# Minibinder mutations against an archaeal ACT domain-containing protein

The target was an ACT domain-containing protein from a Candidatus Bathyarchaeota archaeon.

Target sequence, possibly a single domain: MSIDREIKVIFSKIESAGPSLRAVAKEMGLGVVEIIADDPNEVGILAKASGILADHGISINQVLVDDPDLNPEPKLTLIGSRVVPGKAIPLILKIPGVAKVSVY

Starting binder: QTVTLQKNDYGDAYGVAELKGQRIFILVEPNEDDPNNVDVSFYDLDEPEDKEIKAYDVRRLSDYEFEAIADALGATYIVRINLKALTATITEQ

Predicted structure:
């Protein structure tokens, strides 16, 4: 078995992820997690959130990071391979530095 | 206290209440063994340990309404859930 089937994560820095992205992800059966941090430069939030999603069998297809210079409340958006279960939400909310989590 | 709930595509409903100064995540899930009933859980977001507090005596009151009892924070709470209005009303017993 090859271990080269790692999740290919595409990092994009964008002005802001919008509602159209959520609608497209939903039609494709993908999960969307939007995270707002107390400090948009907080280190470790992506790594910890990715681990929680992996524990629930969700691989990450895309990561979108709002530009903090262009957004007063920048979001970290994770697009996962399937819809995120409600049980994952409180775990993500407990990550140090996370202020708000929205799951679609 | 009345909390507005959100739904996801799994049929889960969830929201956050403040009980005794703690942020309590409330999760309502379809029951795997009884599709006419739900599971209700509390998670204390301000507690470091990740513990599910599972409500008990969960009963269906109508097509969209459920009632459950949860022991948390040294108290007993009655949780009234309405999945049409997307609310949870939490009353300390």
């Amino acid at each position: 078995m090859s271990i080269d089937r790692e999740i290919k994560v595409i990092f994009s820095k964008i002005e802001s992820a919008g509602p159209s992205l959520r609608a497209v992800a939903k039609e494709m059966g993908l999960g969307v997690v939007e995270i707002i941090a107390d400090d948009p430069n907080e280190v470790g939030i992506l790594a910890k959130a990715s681990g929680i999603l992996a524990d629930h069998g969700i691989s990450i297809n895309q990561v979108l990071v709002d530009d903090p210079d262009l957004n007063p409340e920048p979001k970290l958006t994770l697009i996962g391979s399937r819809v995120v279960p409600g049980k994952a939400i409180p775990l993500i909310l407990k990550i140090p530095g996370v202020a708000k989590v929205s799951v679609y | 206290q009345t909390v507005t709930l959100q739904k996801n595509d799994y049929g889960d409903a969830y929201g956050v209440a403040e009980l005794k100064g703690q942020r309590i995540f409330i999760l309502v899930e379809p029951n795997e063994d009884d599709p006419n009933n739900v599971d209700v859980s509390f998670y204390d977001l301000d507690e470091p340990e990740d513990k599910e507090i599972k409500a008990y005596d969960v009963r269906r009151l109508s097509d969209y309404e459920f009632e459950a009892i949860a022991d948390a924070l040294g108290a007993t709470y009655i949780v009234r859930i309405n999945l049409k209005a997307l609310t949870a009303t939490i009353t300390e017993q």

All structures were predicted, and each mutation's effect was inferred from those predictions rather than measured.

## The first loop and the binder's sheet

The first variant, D9S with D12S and L27A, underperformed the starting design in silico. In the binder's first loop, Asp9 had formed a salt bridge with target Lys26 and Asp12 had hydrogen-bonded to the backbone of target Gly86, while Leu27 on strand 3 had rested against target Gly86 and Lys87. The variant could not be placed reliably. Shortening these side chains may have removed useful contacts, but their effects could not be separated.

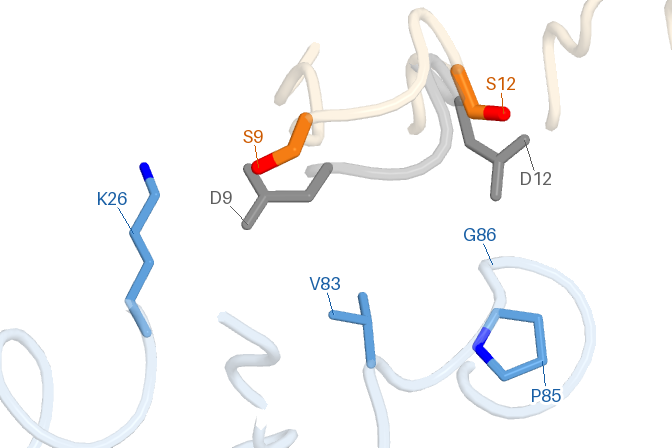
D9S and D12S overlaid on the earlier design's pose, with old side chains gray, new ones orange, and target Lys26, Val83, Pro85 and Gly86 blue. These views use one predicted model apiece and draw its polar contacts as dashes; the text counts only contacts that most of the models share.

F25W alone was predicted to be deleterious relative to the starting design, which remained the current lead. Binder Phe25, on strand 3, had lain against a hydrophobic helical patch formed by target Ile89, Pro90 and Leu93. Tryptophan gave no dependable binding mode, suggesting that the larger ring system fitted poorly despite being aromatic.

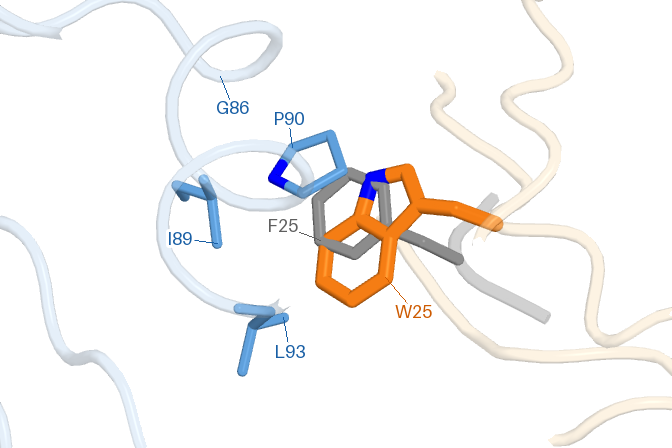
F25W beside target Gly86, Ile89, Pro90 and Leu93.

E29Y, farther along strand 3, was predicted to be neutral and was not kept. Binder Glu29 had both leaned on target Lys87 and formed a salt bridge with it, whereas tyrosine retained only the packing. Either the charge pair contributed little, or a ring against the lysine's aliphatic stem compensated for its loss.

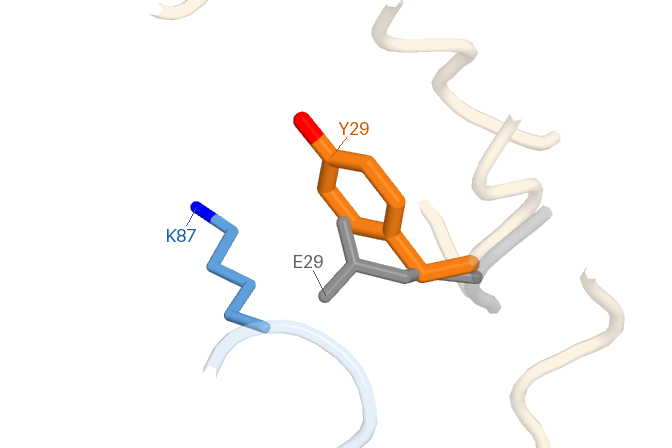
E29Y next to target Lys87.

Combining Y14I, F25Q and E47K gave a variant that underperformed by a wide margin in silico. Binder Tyr14, on strand 2, had touched target Ile89 and hydrogen-bonded to the backbone of target Val103, and binder Glu47 had bonded to target Lys94 through its main chain. No convincing complex emerged. Removing two aromatic rings from around target Ile89 was a plausible cause, though the charge reversal could also have mattered.

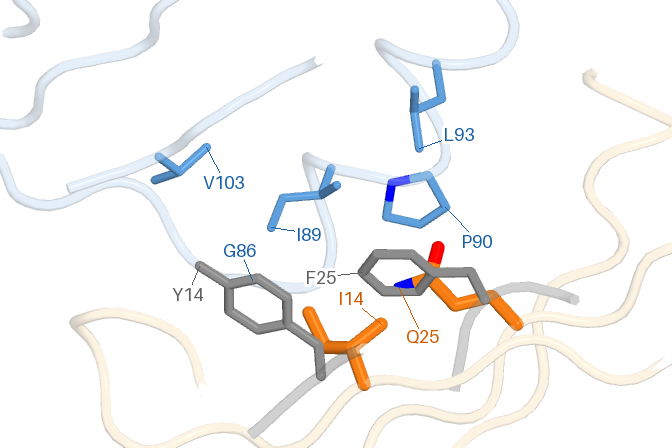
F25Q and Y14I with target Gly86, Ile89, Pro90, Leu93 and Val103.

By itself, Y14R was predicted to be deleterious. The binder's tyrosine had offered a ring to target Ile89 and a hydrogen bond to target Val103, and with arginine the binder's placement became uncertain. Arginine can donate hydrogen bonds, but its flexible, charged side chain was probably a poor substitute on this nonpolar surface.

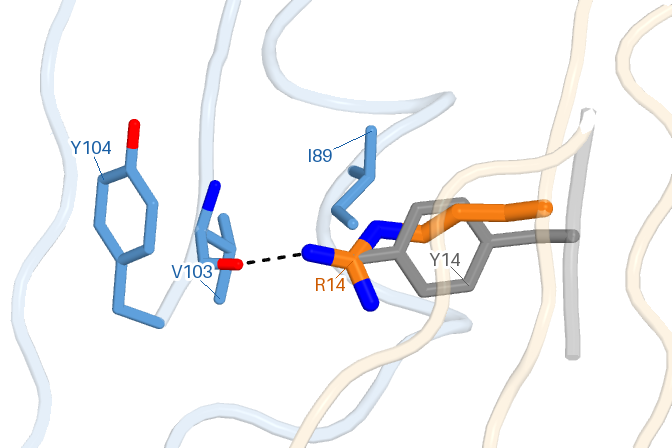
Y14R near target Ile89, Val103 and Tyr104.

## Around the target helix from Gly86 to Lys94

L27Y, L45R and P48D together were predicted to be strongly deleterious. Binder Leu27 had covered target Gly86 and Lys87, while in the loop after strand 4, Leu45 had met target Pro90 and Leu93 and Pro48 had just grazed target Lys94. The prediction did not settle on a complex. A charge against the hydrophobic patch was one likely liability, although L45R was never tested alone.

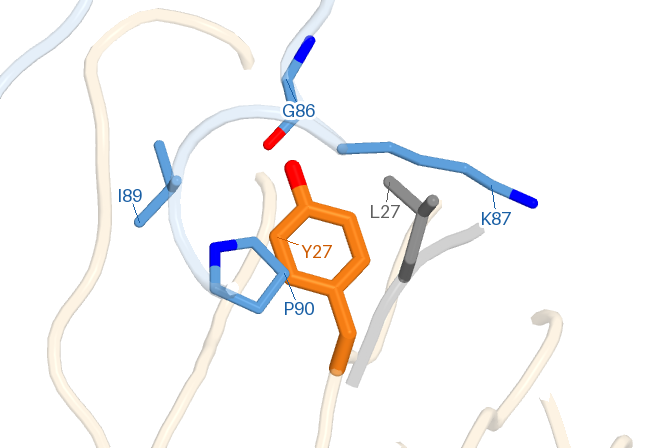
L27Y with target Gly86, Lys87, Ile89 and Pro90.

The variant carrying F25Y, D44E and E47D underperformed the current lead in silico. Binder Asp44 and Glu47 had engaged target Lys94 through backbone hydrogen bonds, which exchanging one acid for another could in principle preserve. Yet the docking was unreliable. The added hydroxyl at binder position 25 may have suited the hydrophobic patch poorly, or the altered acids may have disturbed the loop.

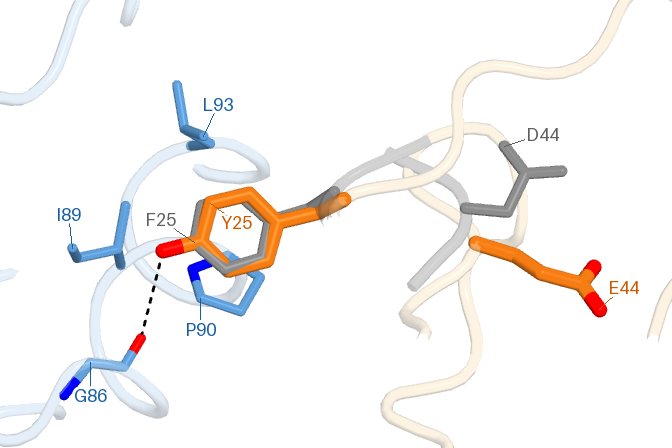
F25Y and D44E, shown with target Gly86, Ile89, Pro90 and Leu93.

With Y14M, F25M and L45I, the binder underperformed severely in silico. The original residues had together covered target Ile89, Pro90 and Leu93, and their replacements yielded no trustworthy arrangement. Since all three replacements were nonpolar, hydrophobicity alone appeared insufficient. Flat rings and the branching of leucine may have supplied a shape that methionine and isoleucine could not.

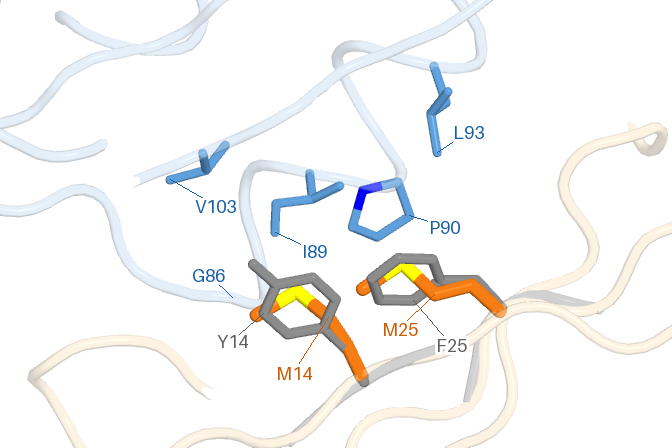
F25M and Y14M overlaid on the earlier pose, with target Gly86, Ile89, Pro90, Leu93 and Val103.

For E29R, L45Y and E49R, the predicted effect was strongly deleterious. Binder Glu29 had paired with target Lys87, Leu45 had sat on the hydrophobic patch, and the Glu49 backbone had bonded to target Lys94. The new contacts could not be read with confidence. Arginines facing a lysine-bearing helix could have been repelled, and the tyrosine may have been too bulky.

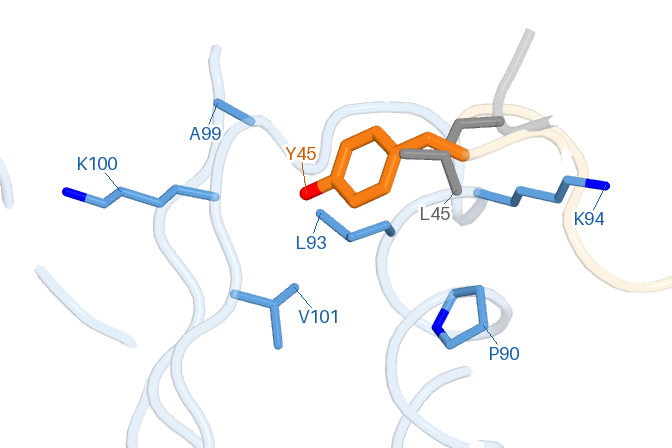
L45Y superimposed on the earlier pose, near target Pro90, Leu93, Lys94 and Val101.

The single mutation L45F underperformed in silico. Where binder Leu45 had fitted against target Pro90 and Leu93, phenylalanine left the complex poorly defined. This suggested a need for leucine's particular size and shape, consistent with the combinations that had put arginine, isoleucine or tyrosine there.

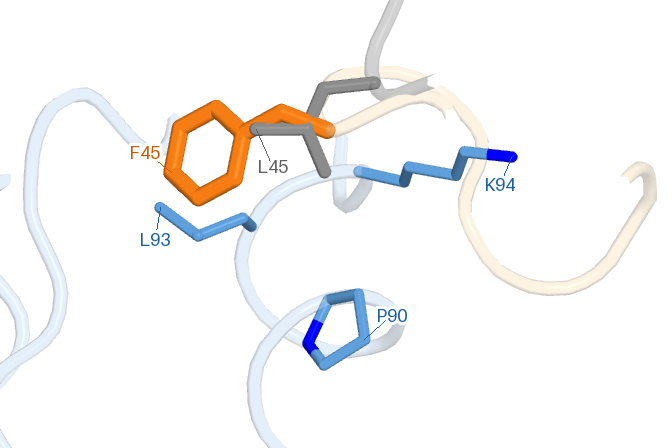
L45F laid onto the earlier pose beside target Pro90, Leu93 and Lys94.

F25K was predicted to be highly deleterious. It replaced the binder's ring on target Ile89, Pro90 and Leu93 with a flexible, charged chain, and no clear binding geometry remained. Burying an unpaired charge is costly, which may explain why lysine fared worse than tryptophan had.

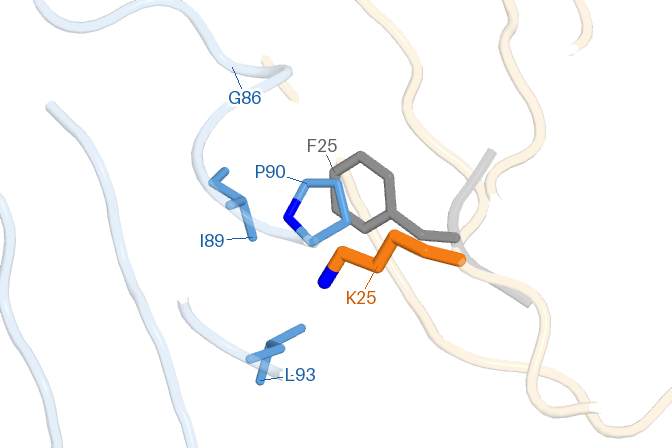
F25K with target Gly86, Ile89, Pro90 and Leu93.

## The acidic loop beside target Lys94

P48A performed about as well as the current lead in silico and was not adopted. Proline and alanine at this binder position each made only glancing contact with target Lys94. The loop apparently did not depend on proline's rigidity.

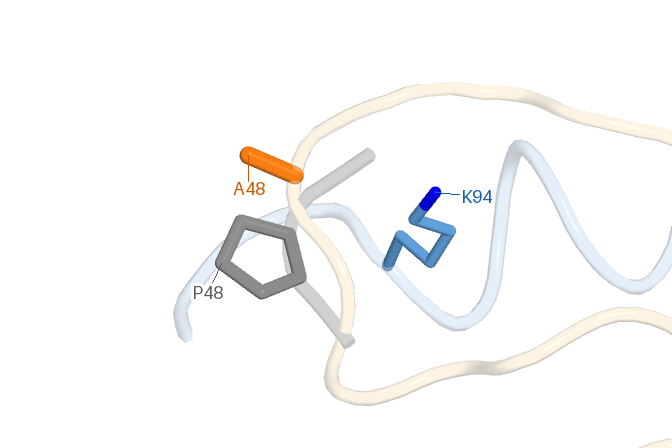
P48A beside target Lys94.

The prediction for D50E was also neutral, so the starting design remained the current lead. Binder Asp50 had contacted target Leu91 and formed a salt bridge with target Lys94. The longer glutamate kept the first contact and lost the second, again suggesting that an individual charge pair on this helix counted for little.

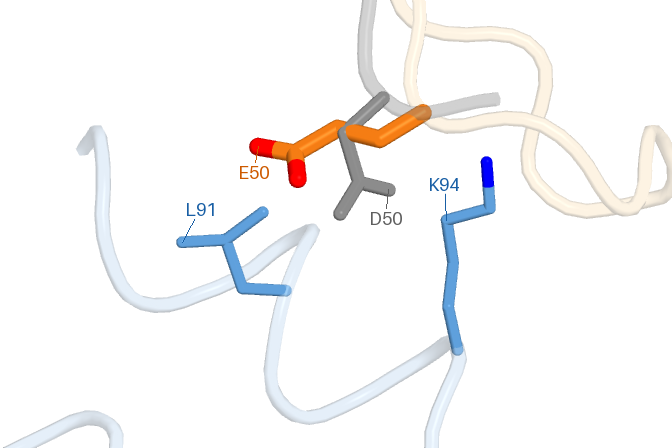
D50E with target Leu91 and Lys94.

## The first loop and its neighboring strands

Q6K, D9F and L19I together were predicted to be beneficial, and this variant became the current lead. Binder Gln6 had made no consistent contact, whereas Lys6 hydrogen-bonded to target Ser102. Binder Phe9 exchanged aspartate's salt bridge to target Lys26 and contact with Val83 for packing against target Arg22, Lys26 and Tyr104, whose aliphatic stems and ring can accommodate a phenyl group. Binder position 19 had no persistent target contact before or after, and Glu29 stopped resting on target Lys87. Lys6 and Phe9 were the likelier contributors, but neither was isolated.

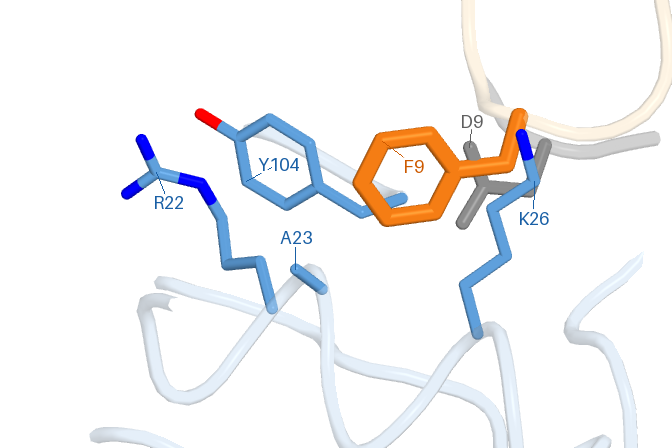
D9F with the old binder laid onto the new pose, among target Arg22, Ala23, Lys26 and Tyr104.

Adding N8W, Y10H and Y43F produced a variant that underperformed this new lead in silico. Binder Trp8 reached target Val83 and Val103 as well as Tyr104, which Asn8 had already touched, while binder His10 kept target Val83 but lost Tyr104. On strand 4, Phe43 retained target Pro90 and added Lys87, which binder Glu52 now also lay against. However, binder Tyr14 lost its hydrogen bond to the target Val103 backbone. The extra packing may have come at the expense of better-placed interactions.

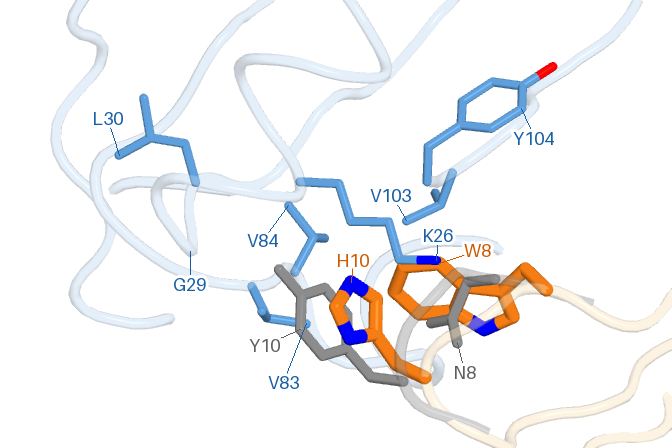
N8W and Y10H amid target Lys26, Leu30, Val83, Val84, Val103 and Tyr104.

D12M outperformed the current lead by a large margin in silico and was carried forward. Binder Asp12 had hydrogen-bonded to the backbone of target Gly86, whereas methionine nestled against target Gly86, Ile89 and Val103. Elsewhere, binder Lys6 gained a hydrogen bond to the target Val101 backbone, Leu45 gained contact with target Lys94, and Leu27 lost touch with target Lys87. Here the credit belonged to a single mutation, which probably helped by replacing a charge beside nonpolar residues with a chain that extended the hydrophobic interface.

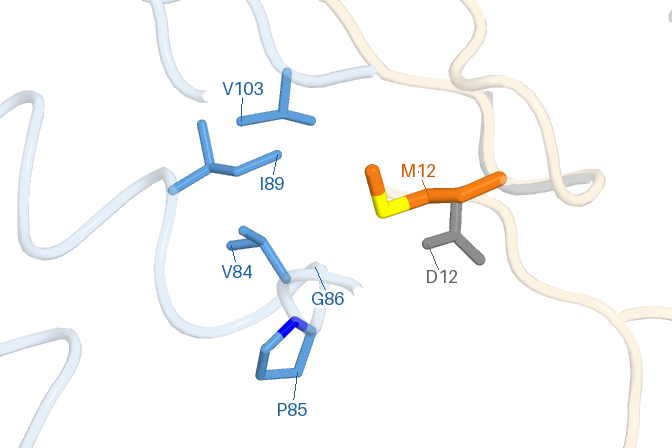
D12M with target Val84, Pro85, Gly86, Ile89 and Val103.

On that background, F9N, E18D and F25Y were predicted to be strongly deleterious. Binder Asn9 still touched target Lys26 and Tyr104 but no longer Arg22, and position 18 had no stable target contact with either acid. Binder Tyr25 stayed on the hydrophobic patch and added a hydrogen bond to the target Gly86 backbone, while binder Tyr10 gained one to the target Leu30 backbone and contact with Tyr104. Against this, binder Lys6, Tyr14 and Leu45 lost their respective contacts with target Val101, Ile89 and Lys94. The new hydrogen bonds apparently did not repay those losses.

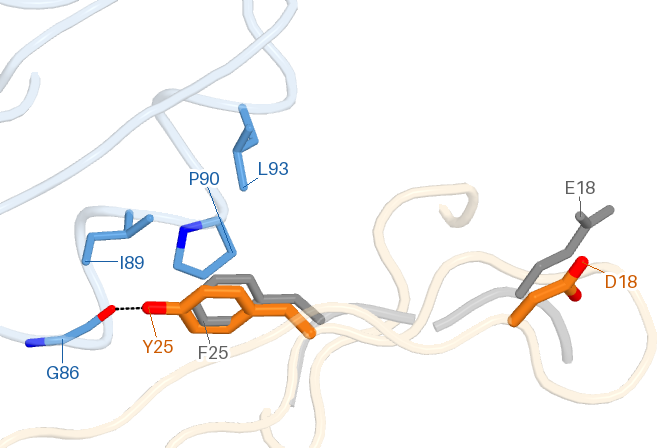
F25Y and E18D, shown with target Gly86, Ile89, Pro90 and Leu93.

A variant with F9Q, Y14L and L27Y greatly underperformed the current lead in silico. It removed the binder's Phe9 ring from target Arg22, Lys26 and Tyr104, replaced the tyrosine that had linked target Ile89 and Val103, and enlarged the residue over target Gly86. No credible placement was found, so lost aromatic packing and crowding both remained possible explanations.

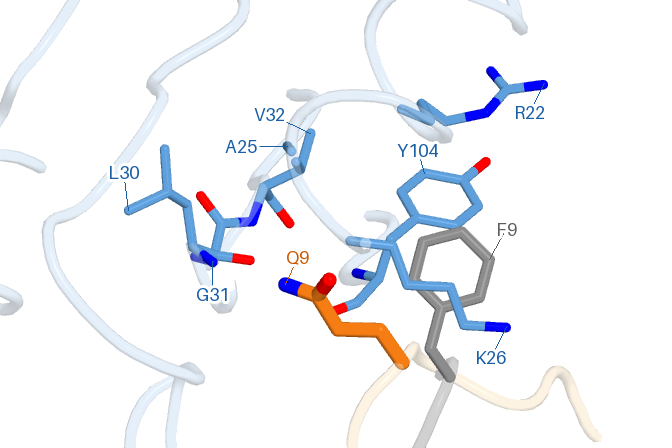
F9Q overlaid on the earlier pose, near target Arg22, Ala25, Lys26, Leu30 and Tyr104.

## The interface as a whole

The best design carried Q6K, D9F, D12M and L19I. It far outperformed the starting binder in silico, and its interface was predicted with confidence.

Final sequence: QTVTLKKNFYGMAYGVAEIKGQRIFILVEPNEDDPNNVDVSFYDLDEPEDKEIKAYDVRRLSDYEFEAIADALGATYIVRINLKALTATITEQ

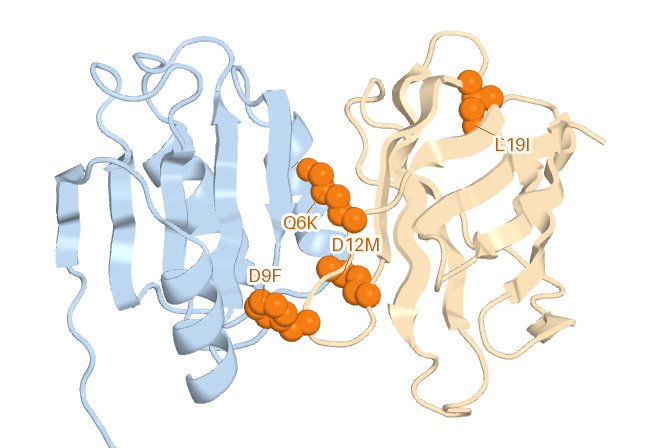
The whole final complex, with the target pale blue, the binder pale orange, and the Q6K, D9F, D12M and L19I side chains as orange spheres.

The predictions favored closely fitted nonpolar cover over target Ile89, Pro90, Leu93 and Val103. On the binder, that meant methionine at 12, tyrosine at 14 with its hydrogen bond to the target backbone, phenylalanine at 25 and leucine at 45, each supported by a single-mutation comparison. Binder Phe9 against target Arg22, Lys26 and Tyr104, and binder Lys6 reaching target Val101 and Ser102, extended the interface, though they were favored only as part of a combination. Leucine at binder position 27 was likewise changed only alongside other residues, always unfavorably.

The binder's rim was more tolerant, accepting tyrosine at 29, alanine at 48 or glutamate at 50 without predicted gain or loss. The predictions disfavored positive charge at 14 or 25, larger rings at 25 or 45, and swapping several central residues for differently shaped hydrophobic ones. Additional contacts brought no predicted advantage in the variants where binder Tyr14 lost part of its hold on the target.